Mutations in an antibody Fv designed against a biphenyl dioxygenase ferredoxin

The target was the ferredoxin subunit of biphenyl 2,3-dioxygenase from Alphaproteobacteria, a small electron carrier.

Target sequence: MADLTKLCATSDIAEGTVKSFEVGSNVLAVYNVGGEYFVTDNECTHGAASLAEGILEDDVIECTLHFGAFNVKTGKAVQAPCFTALRTYKVVLQDGQVMVDLDKEAGE

The site combined a strand surface bearing Ile55, Phe67 and the acidic Glu57 and Glu62 with loops that included Thr64 to His66 and Gln79 to Phe83.

Starting Fv sequence: VH: QVQLVQSGAEVKKPGASVKVSCKASGYIDPQSEMNWMRQAPGQGLEWMGWIIISIGFPKYADKFQGRVTFTLDTSISTAYMELSRLRSDDTAVYYCARFDRELQALLYWGQGTLVTVSS VL: DVVMTQSPLSLPVTLGQPASISCRSSQSLVNPKRLGQIHWYLQKPGQSPQLLIYKLSNRASGVPDRFSGSGSGTDFTLKISRVEAEDVGVYYCMQIYKGVFTFGQGTKLEIK

Structure prediction before any mutation:
């Protein structure tokens, strides 16, 4: 069985919003995009900024540091000066909970 | 508190270039941007772009892309704006201003540098 | 490309009377977090611009409480409850959108 870690309830994240959660030594961002849930590292790859404090519009999160942005579904950088992709995590919805496998990226 | 002191007024001929300096004193947040604006006589403020102080990465407003270059000399806490192939309608007061990350706004402004382009 | 349109461009006022300046963005700011990217600047005669209001409605340090900012969507307003002689100058709204900074045309406030 996969070793899943609970991050939050689906009800904790309103549609069109993002929140961060600490899980062990990781800080992860959870996004609700049109009722679907995605998870990435919370730290912007360009610098020490929390993506949960950024601006989520559709599937793009704009970092508060230097206006860079990422696609939250794929982790790809989509707006300079961000160039390095975010790590994404495989999400499993279970009993109204957002679960992740910390060892698997999205699409694994 | 931060003070921004710009270089003095310049008179240039069409086709020349100008390089305006902006020296910062006080604490400098290296993760913020130095922004450049200009204001033609009797006109409003126009944003020209910014440069990220920590890594020297610039963003230029589309209107100025290809004619403007922003640079930094961190050893003397100074930013530079160079505008090439000057035209008479480049006559303006040029300002530097620091973006403040907490306020998310341009908080500290230089005194302005008048650049006059005339034949 | 965002366009910020101010109204009026010229604002003569009587000392002690209220004043109101409107700013309209061509880019709707329905996302509440984007409202934090609306700012107001004052350029007094012969001076550099100075920050007046940041994040829609917050007064910068040293700005009197007679100044207030508000708005939503595409429409934003700066109000002065009682105009004083020191308030003379040109007022600019400014929006930051995806790393692009856009000023309105300016509103020149004068005492009549």
């Amino acid at each position: 069985m996969a070793d899943l870690t609970k991050l939050c309830a689906t009800s904790d994240i309103a549609e069109g919003t993002v929140k961060s959660f600490e899980v062990g030594s990781n800080v992860l961002a959870v996004y609700n995009v049109g009722g679907e849930y995605f998870v990435t590292d919370n730290e912007c790859t360009h610098g020490a900024a929390s993506l949960a404090e950024g601006i989520l519009e559709d599937d793009v999160i704009e970092c508060t540091l230097h206006f860079g942005a990422f696609n939250v579904k794929t982790g790809k950088a989509v707006q300079a000066p961000c160039f390095t992709a975010l790590r994404t995590y495989k999400v499993v919805l279970q009993d109204g909970q957002v679960m992740v496998d910390l060892d698997k990226e999205a699409g694994e | 508190q931060v003070q921004l002191v710009q270089s003095g007024a310049e008179v240039k001929k069409p086709g020349a270039s100008v390089k305006v300096s902006c020296k910062a004193s006080g604490y400098i947040d290296p993760q913020s941007e130095m922004n450049w604006m200009r204001q033609a006589p009797g006109q409003g403020l126009e944003w020209m772009g910014w440069i990220i102080i920590s890594i020297g990465f610039p963003k230029y407003a589309d209107k100025f892309q290809g004619r403007v270059t922003f640079t930094l000399d961190t050893s003397i806490s100074t930013a530079y704006m160079e505008l090439s192939r000057l035209r008479s309608d480049d006559t303006a007061v040029y300002y530097c201003a620091r973006f403040d990350r907490e306020l998310q706004a341009l908080l500290y402004w230089g005194q302005g540098t008048l650049v006059t382009v005339s034949s | 490309d965002v366009v910020m349109t101010q109204s009026p461009l010229s604002l003569p006022v009587t000392l002690g009377q209220p004043a109101s300046i409107s700013c309209r963005s061509s880019q709707s700011l329905v996302n509440p977090k984007r409202l934090g990217q609306i700012h107001w600047y004052l350029q007094k005669p012969g001076q550099s611009p100075q920050l007046l209001i940041y994040k829609l409605s917050n007064r910068a340090s040293g700005v009197p409480d007679r100044f207030s900012g508000s708005g939503s969507g595409t429409d934003f307003t700066l109000k002065i409850s009682r105009v004083e002689a020191e308030d003379v100058g040109v007022y600019y709204c400014m929006q930051i959108y995806k790393g692009v900074f856009t000023f309105g045309q300016g509103t020149k406030l004068e005492i009549k």

Antibody residues are labelled heavy or light, and all others belong to the target. Numbering is sequential along each chain and follows no antibody scheme. All structures and binding effects described here were predicted by computation, and none is an experimental result. Each trial was made from, and compared with, the best design up to that point, called the current lead.

Trial 1. Light Ile96→Tyr, in CDR-L3, ranked about level with the starting design and was not kept. Both side chains lay against target Phe67, so an aromatic ring offered no evident advantage over the aliphatic contact already there.

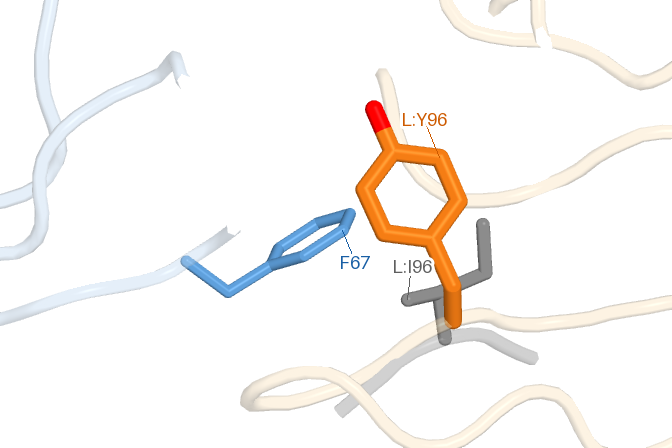
Light Ile96→Tyr beside target Phe67, with the old side chain in gray, the new one in orange and the target in blue. Here and below, any dashes link polar atoms that lie close in one sampled model; a bond that most other predictions lack is treated as absent in the text.

Trial 2. Light Gln37→Gly, in CDR-L1, ranked better and became the current lead. The glutamine had only grazed target Ile55 and Glu62, and glycine made no lasting contact. No new interaction explained the gain, although removing a poorly engaged polar side chain may have let the loop settle more comfortably.

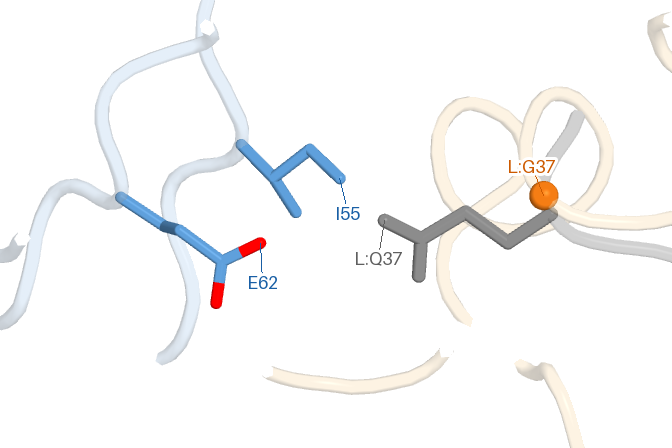
Light Gln37→Gly with target Ile55 and Glu62.

Trial 3. Heavy Glu33→Met/light Gly36→Leu was predicted to bind more tightly, and both mutations were carried forward. In CDR-H1, the glutamate had rested against target His66, whereas methionine reached both His66 and Phe67. The CDR-L1 position had no steady target contact before or after. Elsewhere, heavy Gln104 gained a hydrogen bond to the target Thr64 backbone. A flexible nonpolar chain plausibly suited the two rings better than a carboxylate, but neither mutation was tested alone.

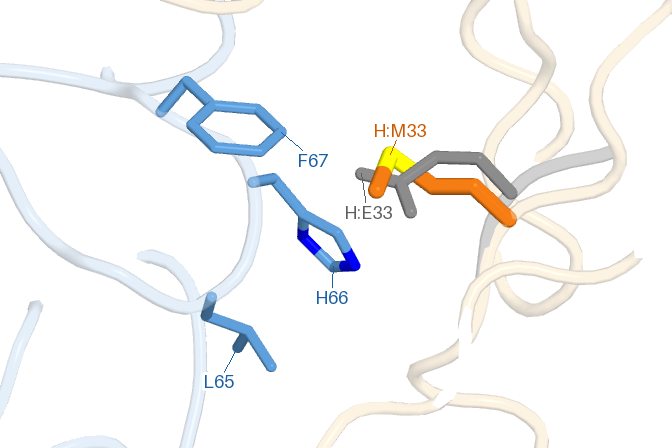
Heavy Glu33→Met with target Leu65, His66 and Phe67.

Trial 4. Heavy Ile28→Thr left the ranking essentially unchanged and was set aside. Neither residue at this CDR-H1 position engaged the target steadily, which probably explained why a smaller, more polar side chain mattered little.

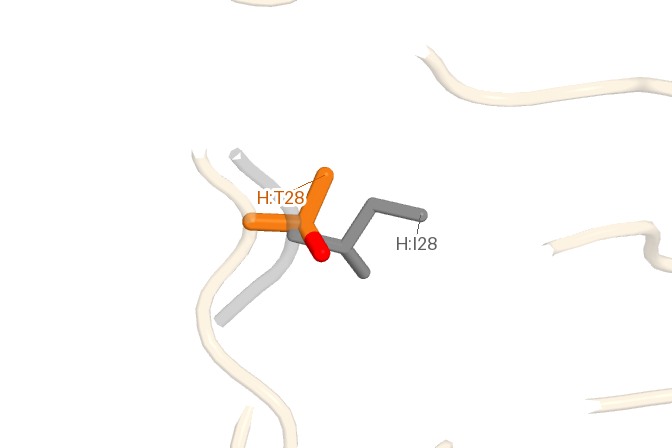
Heavy Ile28→Thr, with no target residue near enough to draw.

Trial 5. Light Arg34→Lys, in CDR-L1, scored below the current lead. Arginine had formed salt bridges with both target Glu57 and Glu62. Lysine still lay against Ile55 and Glu57 but paired only with Glu57, suggesting that the broad guanidinium group spanned the two acids as a single amine could not. Also lost were the contacts of heavy Ile55 with His46, heavy Gln104 with Thr64 and light Asn31 with Glu57.

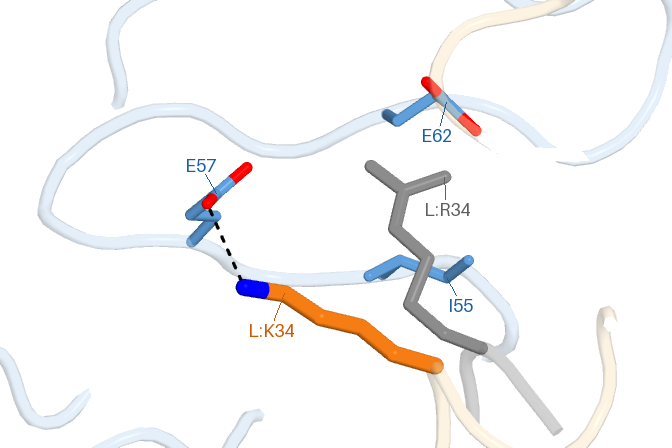
Light Arg34→Lys with target Ile55, Glu57 and Glu62.

Trial 6. Heavy Ile52→Thr, in CDR-H2, scored on a par with the current lead and was not adopted. Isoleucine had touched target His66 and Pro81, while the shorter threonine kept only His66. The proline contact from this position therefore appeared dispensable.

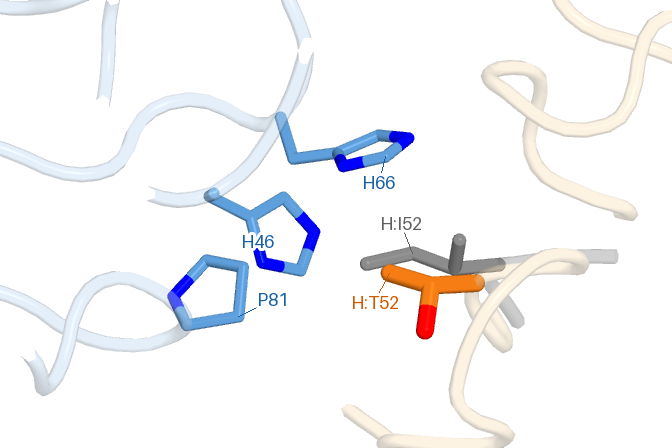
Heavy Ile52→Thr with target His46, His66 and Pro81.

Trial 7. Heavy Gln104→Tyr, in CDR-H3, made no appreciable difference to predicted binding, and glutamine stayed. The hydrogen bond to the target Thr64 backbone gave way to packing against Phe67, apparently an even exchange of a polar contact for an aromatic one.

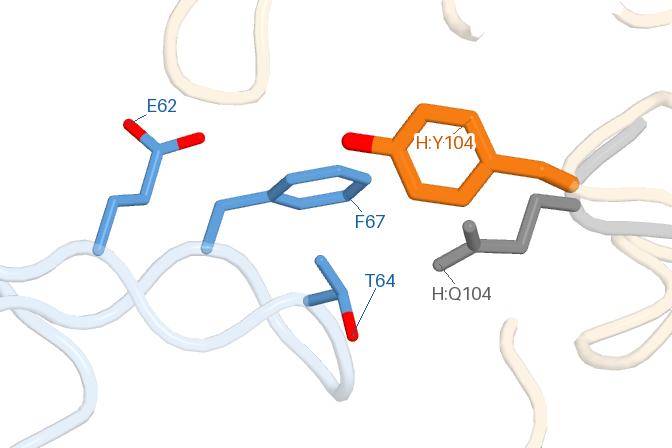
Heavy Gln104→Tyr with target Glu62, Thr64 and Phe67.

Trial 8. With light Arg59→Leu, the design ranked much as before, and the current lead stood. This CDR-L2 position made no persistent target contact with either side chain, so its positive charge seemed to contribute little.

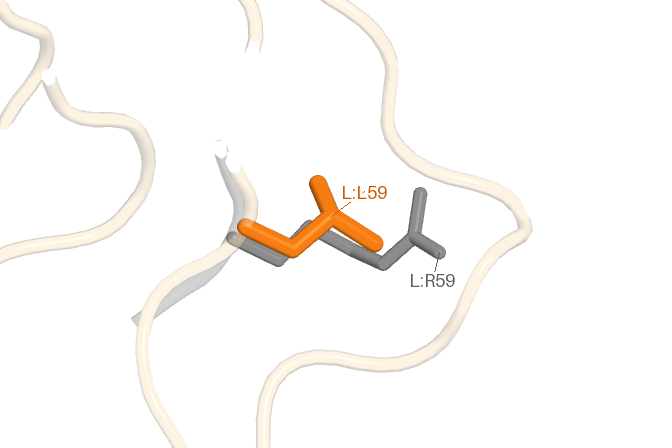
Light Arg59→Leu, with no target residue within drawing range.

Trial 9. Heavy Gln31→Asn, in CDR-H1, roughly matched the current lead without replacing it. The shorter amide preserved both the packing against target Leu65 and the backbone hydrogen bond to His66, consistent with some tolerance in side-chain length.

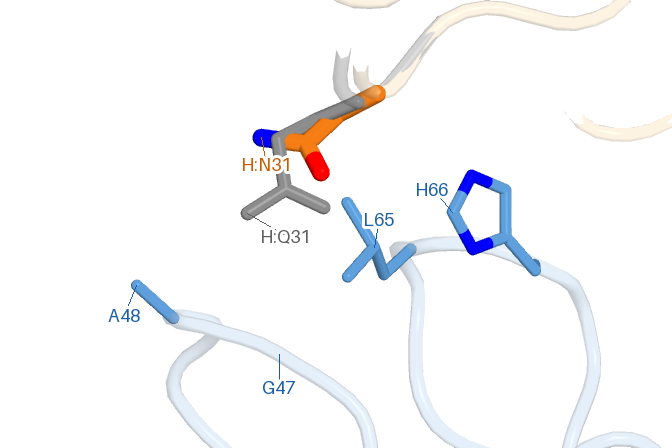
Heavy Gln31→Asn with target Gly47, Ala48, Leu65 and His66.

Trial 10. Light Asn31→Trp, in CDR-L1, was predicted to bind far more weakly. Asparagine had hydrogen-bonded to the target Leu56 backbone and lain against Glu57. Tryptophan contacted Glu57 and Asp58 but lacked that bond, and heavy Gln104 lost its bond to Thr64. The bulky indole was probably a poor fit where a small polar group had met an acidic stretch of the target.

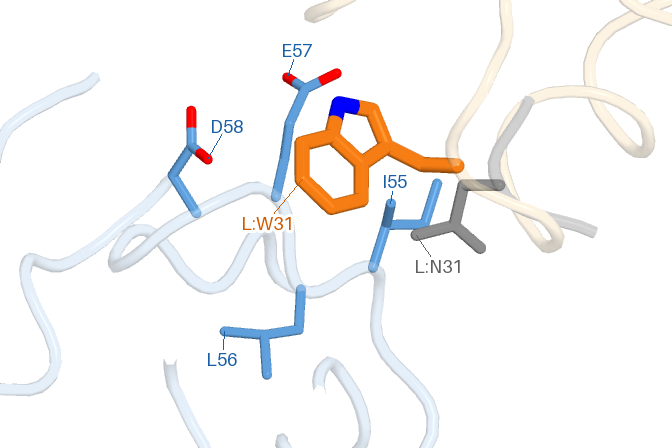
Light Asn31→Trp with target Ile55, Leu56, Glu57 and Asp58.

Trial 11. Heavy Gln31→His/light Arg34→Tyr ranked worse. Histidine retained the glutamine's contacts with target Leu65 and His66. Tyrosine still packed against Ile55 and Glu57, but a hydrogen bond to Glu57 replaced the arginine's salt bridges. Light Lys98 gained a salt bridge to Glu57, while light Asn31 stopped packing there. The loss of the arginine was the likelier cause, given trial 5, although the mutations were not separated.

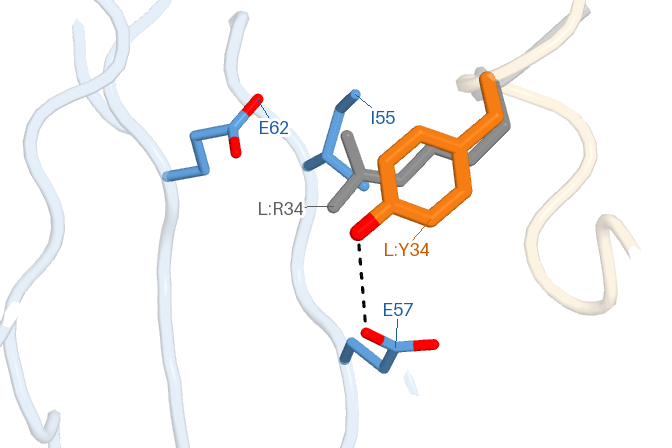
Light Arg34→Tyr with target Ile55, Glu57 and Glu62.

Trial 12. Light Lys33→Thr/light Gly99→Trp scored far below the current lead. The CDR-L1 lysine had hydrogen-bonded to the backbone of target Ala52 and Gly54 and lain along Ile55, while the CDR-L3 glycine had just brushed Phe67. The mutant could not be placed reliably on the target, so its contacts were unknown. The shorter reach of threonine, crowding by tryptophan or both could have been responsible.

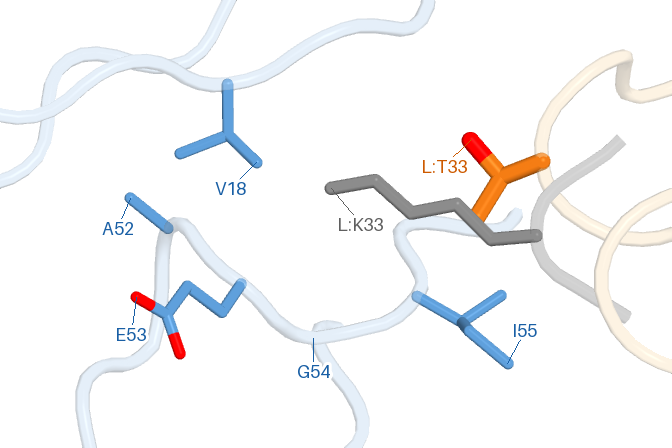
Light Lys33→Thr with target Val18, Ala52, Glu53, Gly54 and Ile55.

Trial 13. Light Asn31→Thr ranked about the same as the current lead and was not retained. Threonine exchanged the hydrogen bond to the target Leu56 backbone for one to Glu57, against which it still packed. The bond from heavy Gln104 to Thr64 disappeared without evident cost. Together with trial 10, this suggested that small size and hydrogen bonding mattered more here than the exact partner.

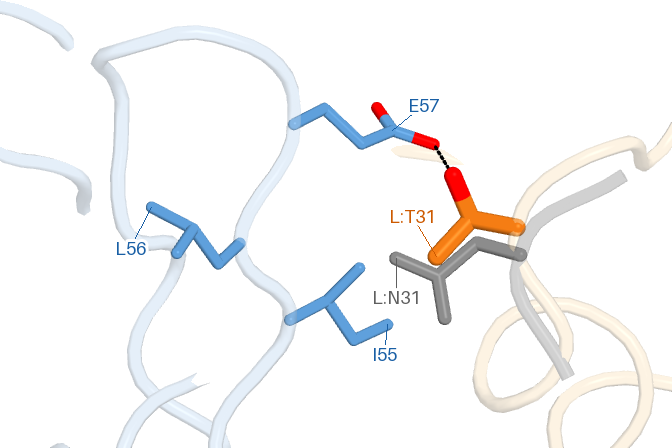
Light Asn31→Thr with target Ile55, Leu56 and Glu57.

Trial 14. Predicted binding was little altered by heavy Ile52→Ala, and isoleucine remained. Alanine held on to target His66 but not Pro81. Heavy Ile55 shifted its contact from His46 to Pro81, perhaps compensating, and heavy Gln104 again lost its bond to Thr64.

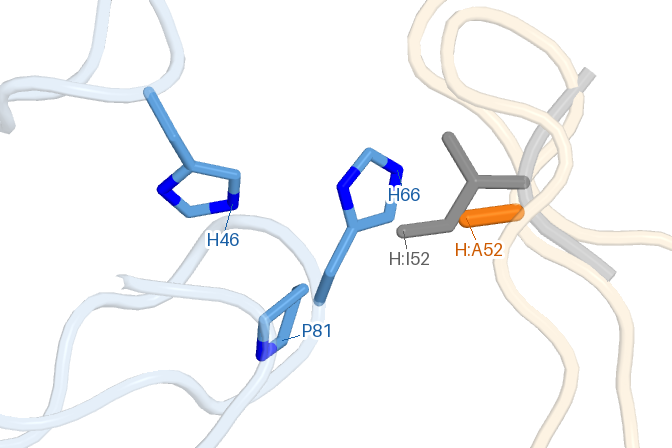
Heavy Ile52→Ala with target His46, His66 and Pro81.

Trial 15. Heavy Gln104→Arg scored above the current lead and replaced it. Like glutamine, arginine hydrogen-bonded to the target Thr64 backbone, while heavy Ile55 ceased to pack against His46 and heavy Phe99 against Phe67. These contacts did not account for the gain. One possibility was longer-range attraction between the added positive charge and the acidic target surface around Glu62.

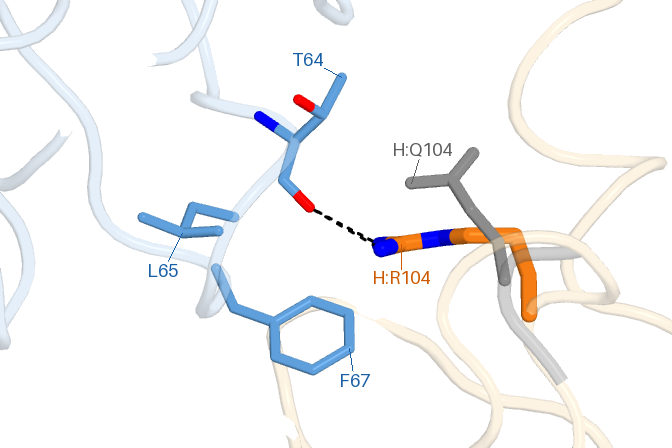
Heavy Gln104→Arg with target Thr64, Leu65 and Phe67.

Trial 16. Heavy Gln31→Val was predicted to bind more weakly. The contacts gave no clear reason, since valine kept the packing against target Leu65 and the backbone bond to His66, and heavy Arg104 added packing against Thr64. As asparagine had been tolerated, a nonpolar, β-branched residue may have suited this loop less well than an amide.

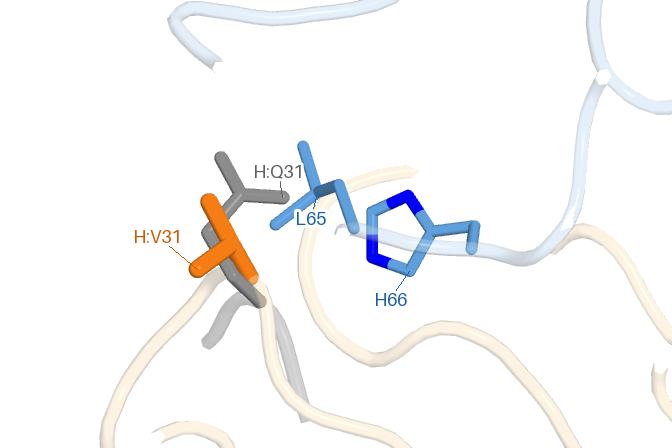
Heavy Gln31→Val with target Leu65 and His66.

Trial 17. Heavy Ile52→Ser ranked worse. Serine lost target Pro81 and scarcely reached His66, although heavy Phe99 regained its contact with Phe67. Threonine and alanine had both maintained packing against His66 at no clear cost, which pointed to that contact as the important one, with the caveat that they were tested on an earlier lead.

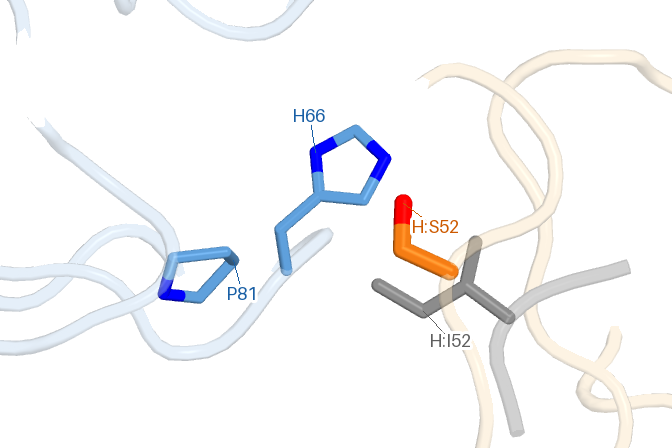
Heavy Ile52→Ser with target His66 and Pro81.

Trial 18. Heavy Ser32→Asn/heavy Met33→Val, both in CDR-H1, scored below the current lead. Asparagine lost the serine's marginal contact with target His66, and valine only skimmed Leu65 and His66 where methionine had packed against His66 and Phe67. Heavy Arg104 also lost its bond to Thr64. In return, heavy Ile55 met His46, heavy Phe99 met Phe67 and heavy Arg101 hydrogen-bonded to the Ala48 backbone. Valine was plausibly too short, but its effect was not isolated.

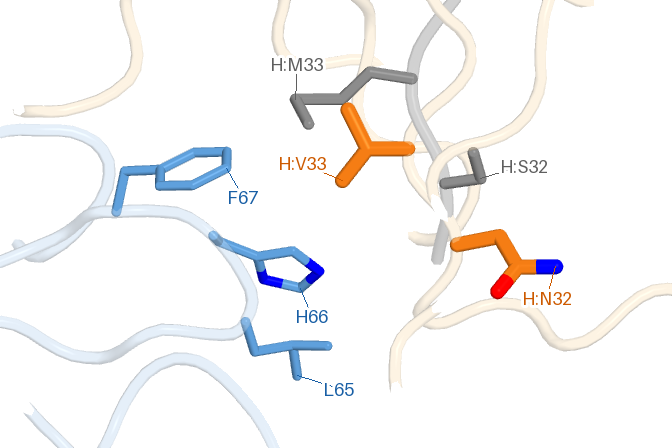
Heavy Ser32→Asn/heavy Met33→Val with target Leu65, His66 and Phe67.

The best design overall came from trial 15 and carried heavy Glu33→Met/heavy Gln104→Arg/light Gly36→Leu/light Gln37→Gly. It ranked far better than the starting design, and its interface was predicted with moderate confidence.

Final Fv sequence: VH: QVQLVQSGAEVKKPGASVKVSCKASGYIDPQSMMNWMRQAPGQGLEWMGWIIISIGFPKYADKFQGRVTFTLDTSISTAYMELSRLRSDDTAVYYCARFDRELRALLYWGQGTLVTVSS VL: DVVMTQSPLSLPVTLGQPASISCRSSQSLVNPKRLLGIHWYLQKPGQSPQLLIYKLSNRASGVPDRFSGSGSGTDFTLKISRVEAEDVGVYYCMQIYKGVFTFGQGTKLEIK

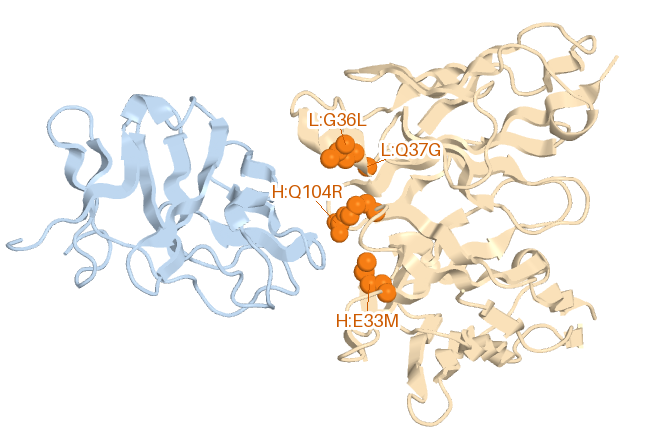
The final complex, with the target in pale blue, the Fv in pale orange and the side chains that differ from the start as orange spheres.

Along the target's acidic strand surface, the predictions favored a polar, positively charged CDR-L1. This meant light Arg34 bridging Glu57 and Glu62, a small hydrogen-bonding residue such as asparagine or threonine at light position 31, and glycine in place of glutamine at light position 37. Light Lys33 reached the Gly54 backbone, although it was never changed alone.

Around target Thr64 to Phe67, the predictions favored arginine at heavy position 104, an amide at heavy position 31 and enough nonpolar surface at heavy position 52 to pack against His66. Methionine appeared to suit heavy position 33, on the evidence of paired mutations only. The remaining contacts were not tested by mutation: heavy Trp50 and light Phe101 against Phe67, heavy Arg101 against Leu65, and heavy Phe57 against Ala80, Pro81 and Phe83. At light position 96, isoleucine and tyrosine covered Phe67 about equally well.

The predictions argued against giving up the paired salt bridges of light Arg34, placing a bulky aromatic at light position 31, or using valine at heavy position 31 or serine at heavy position 52. They also disfavored the double mutations that shortened light Lys33 or heavy Met33.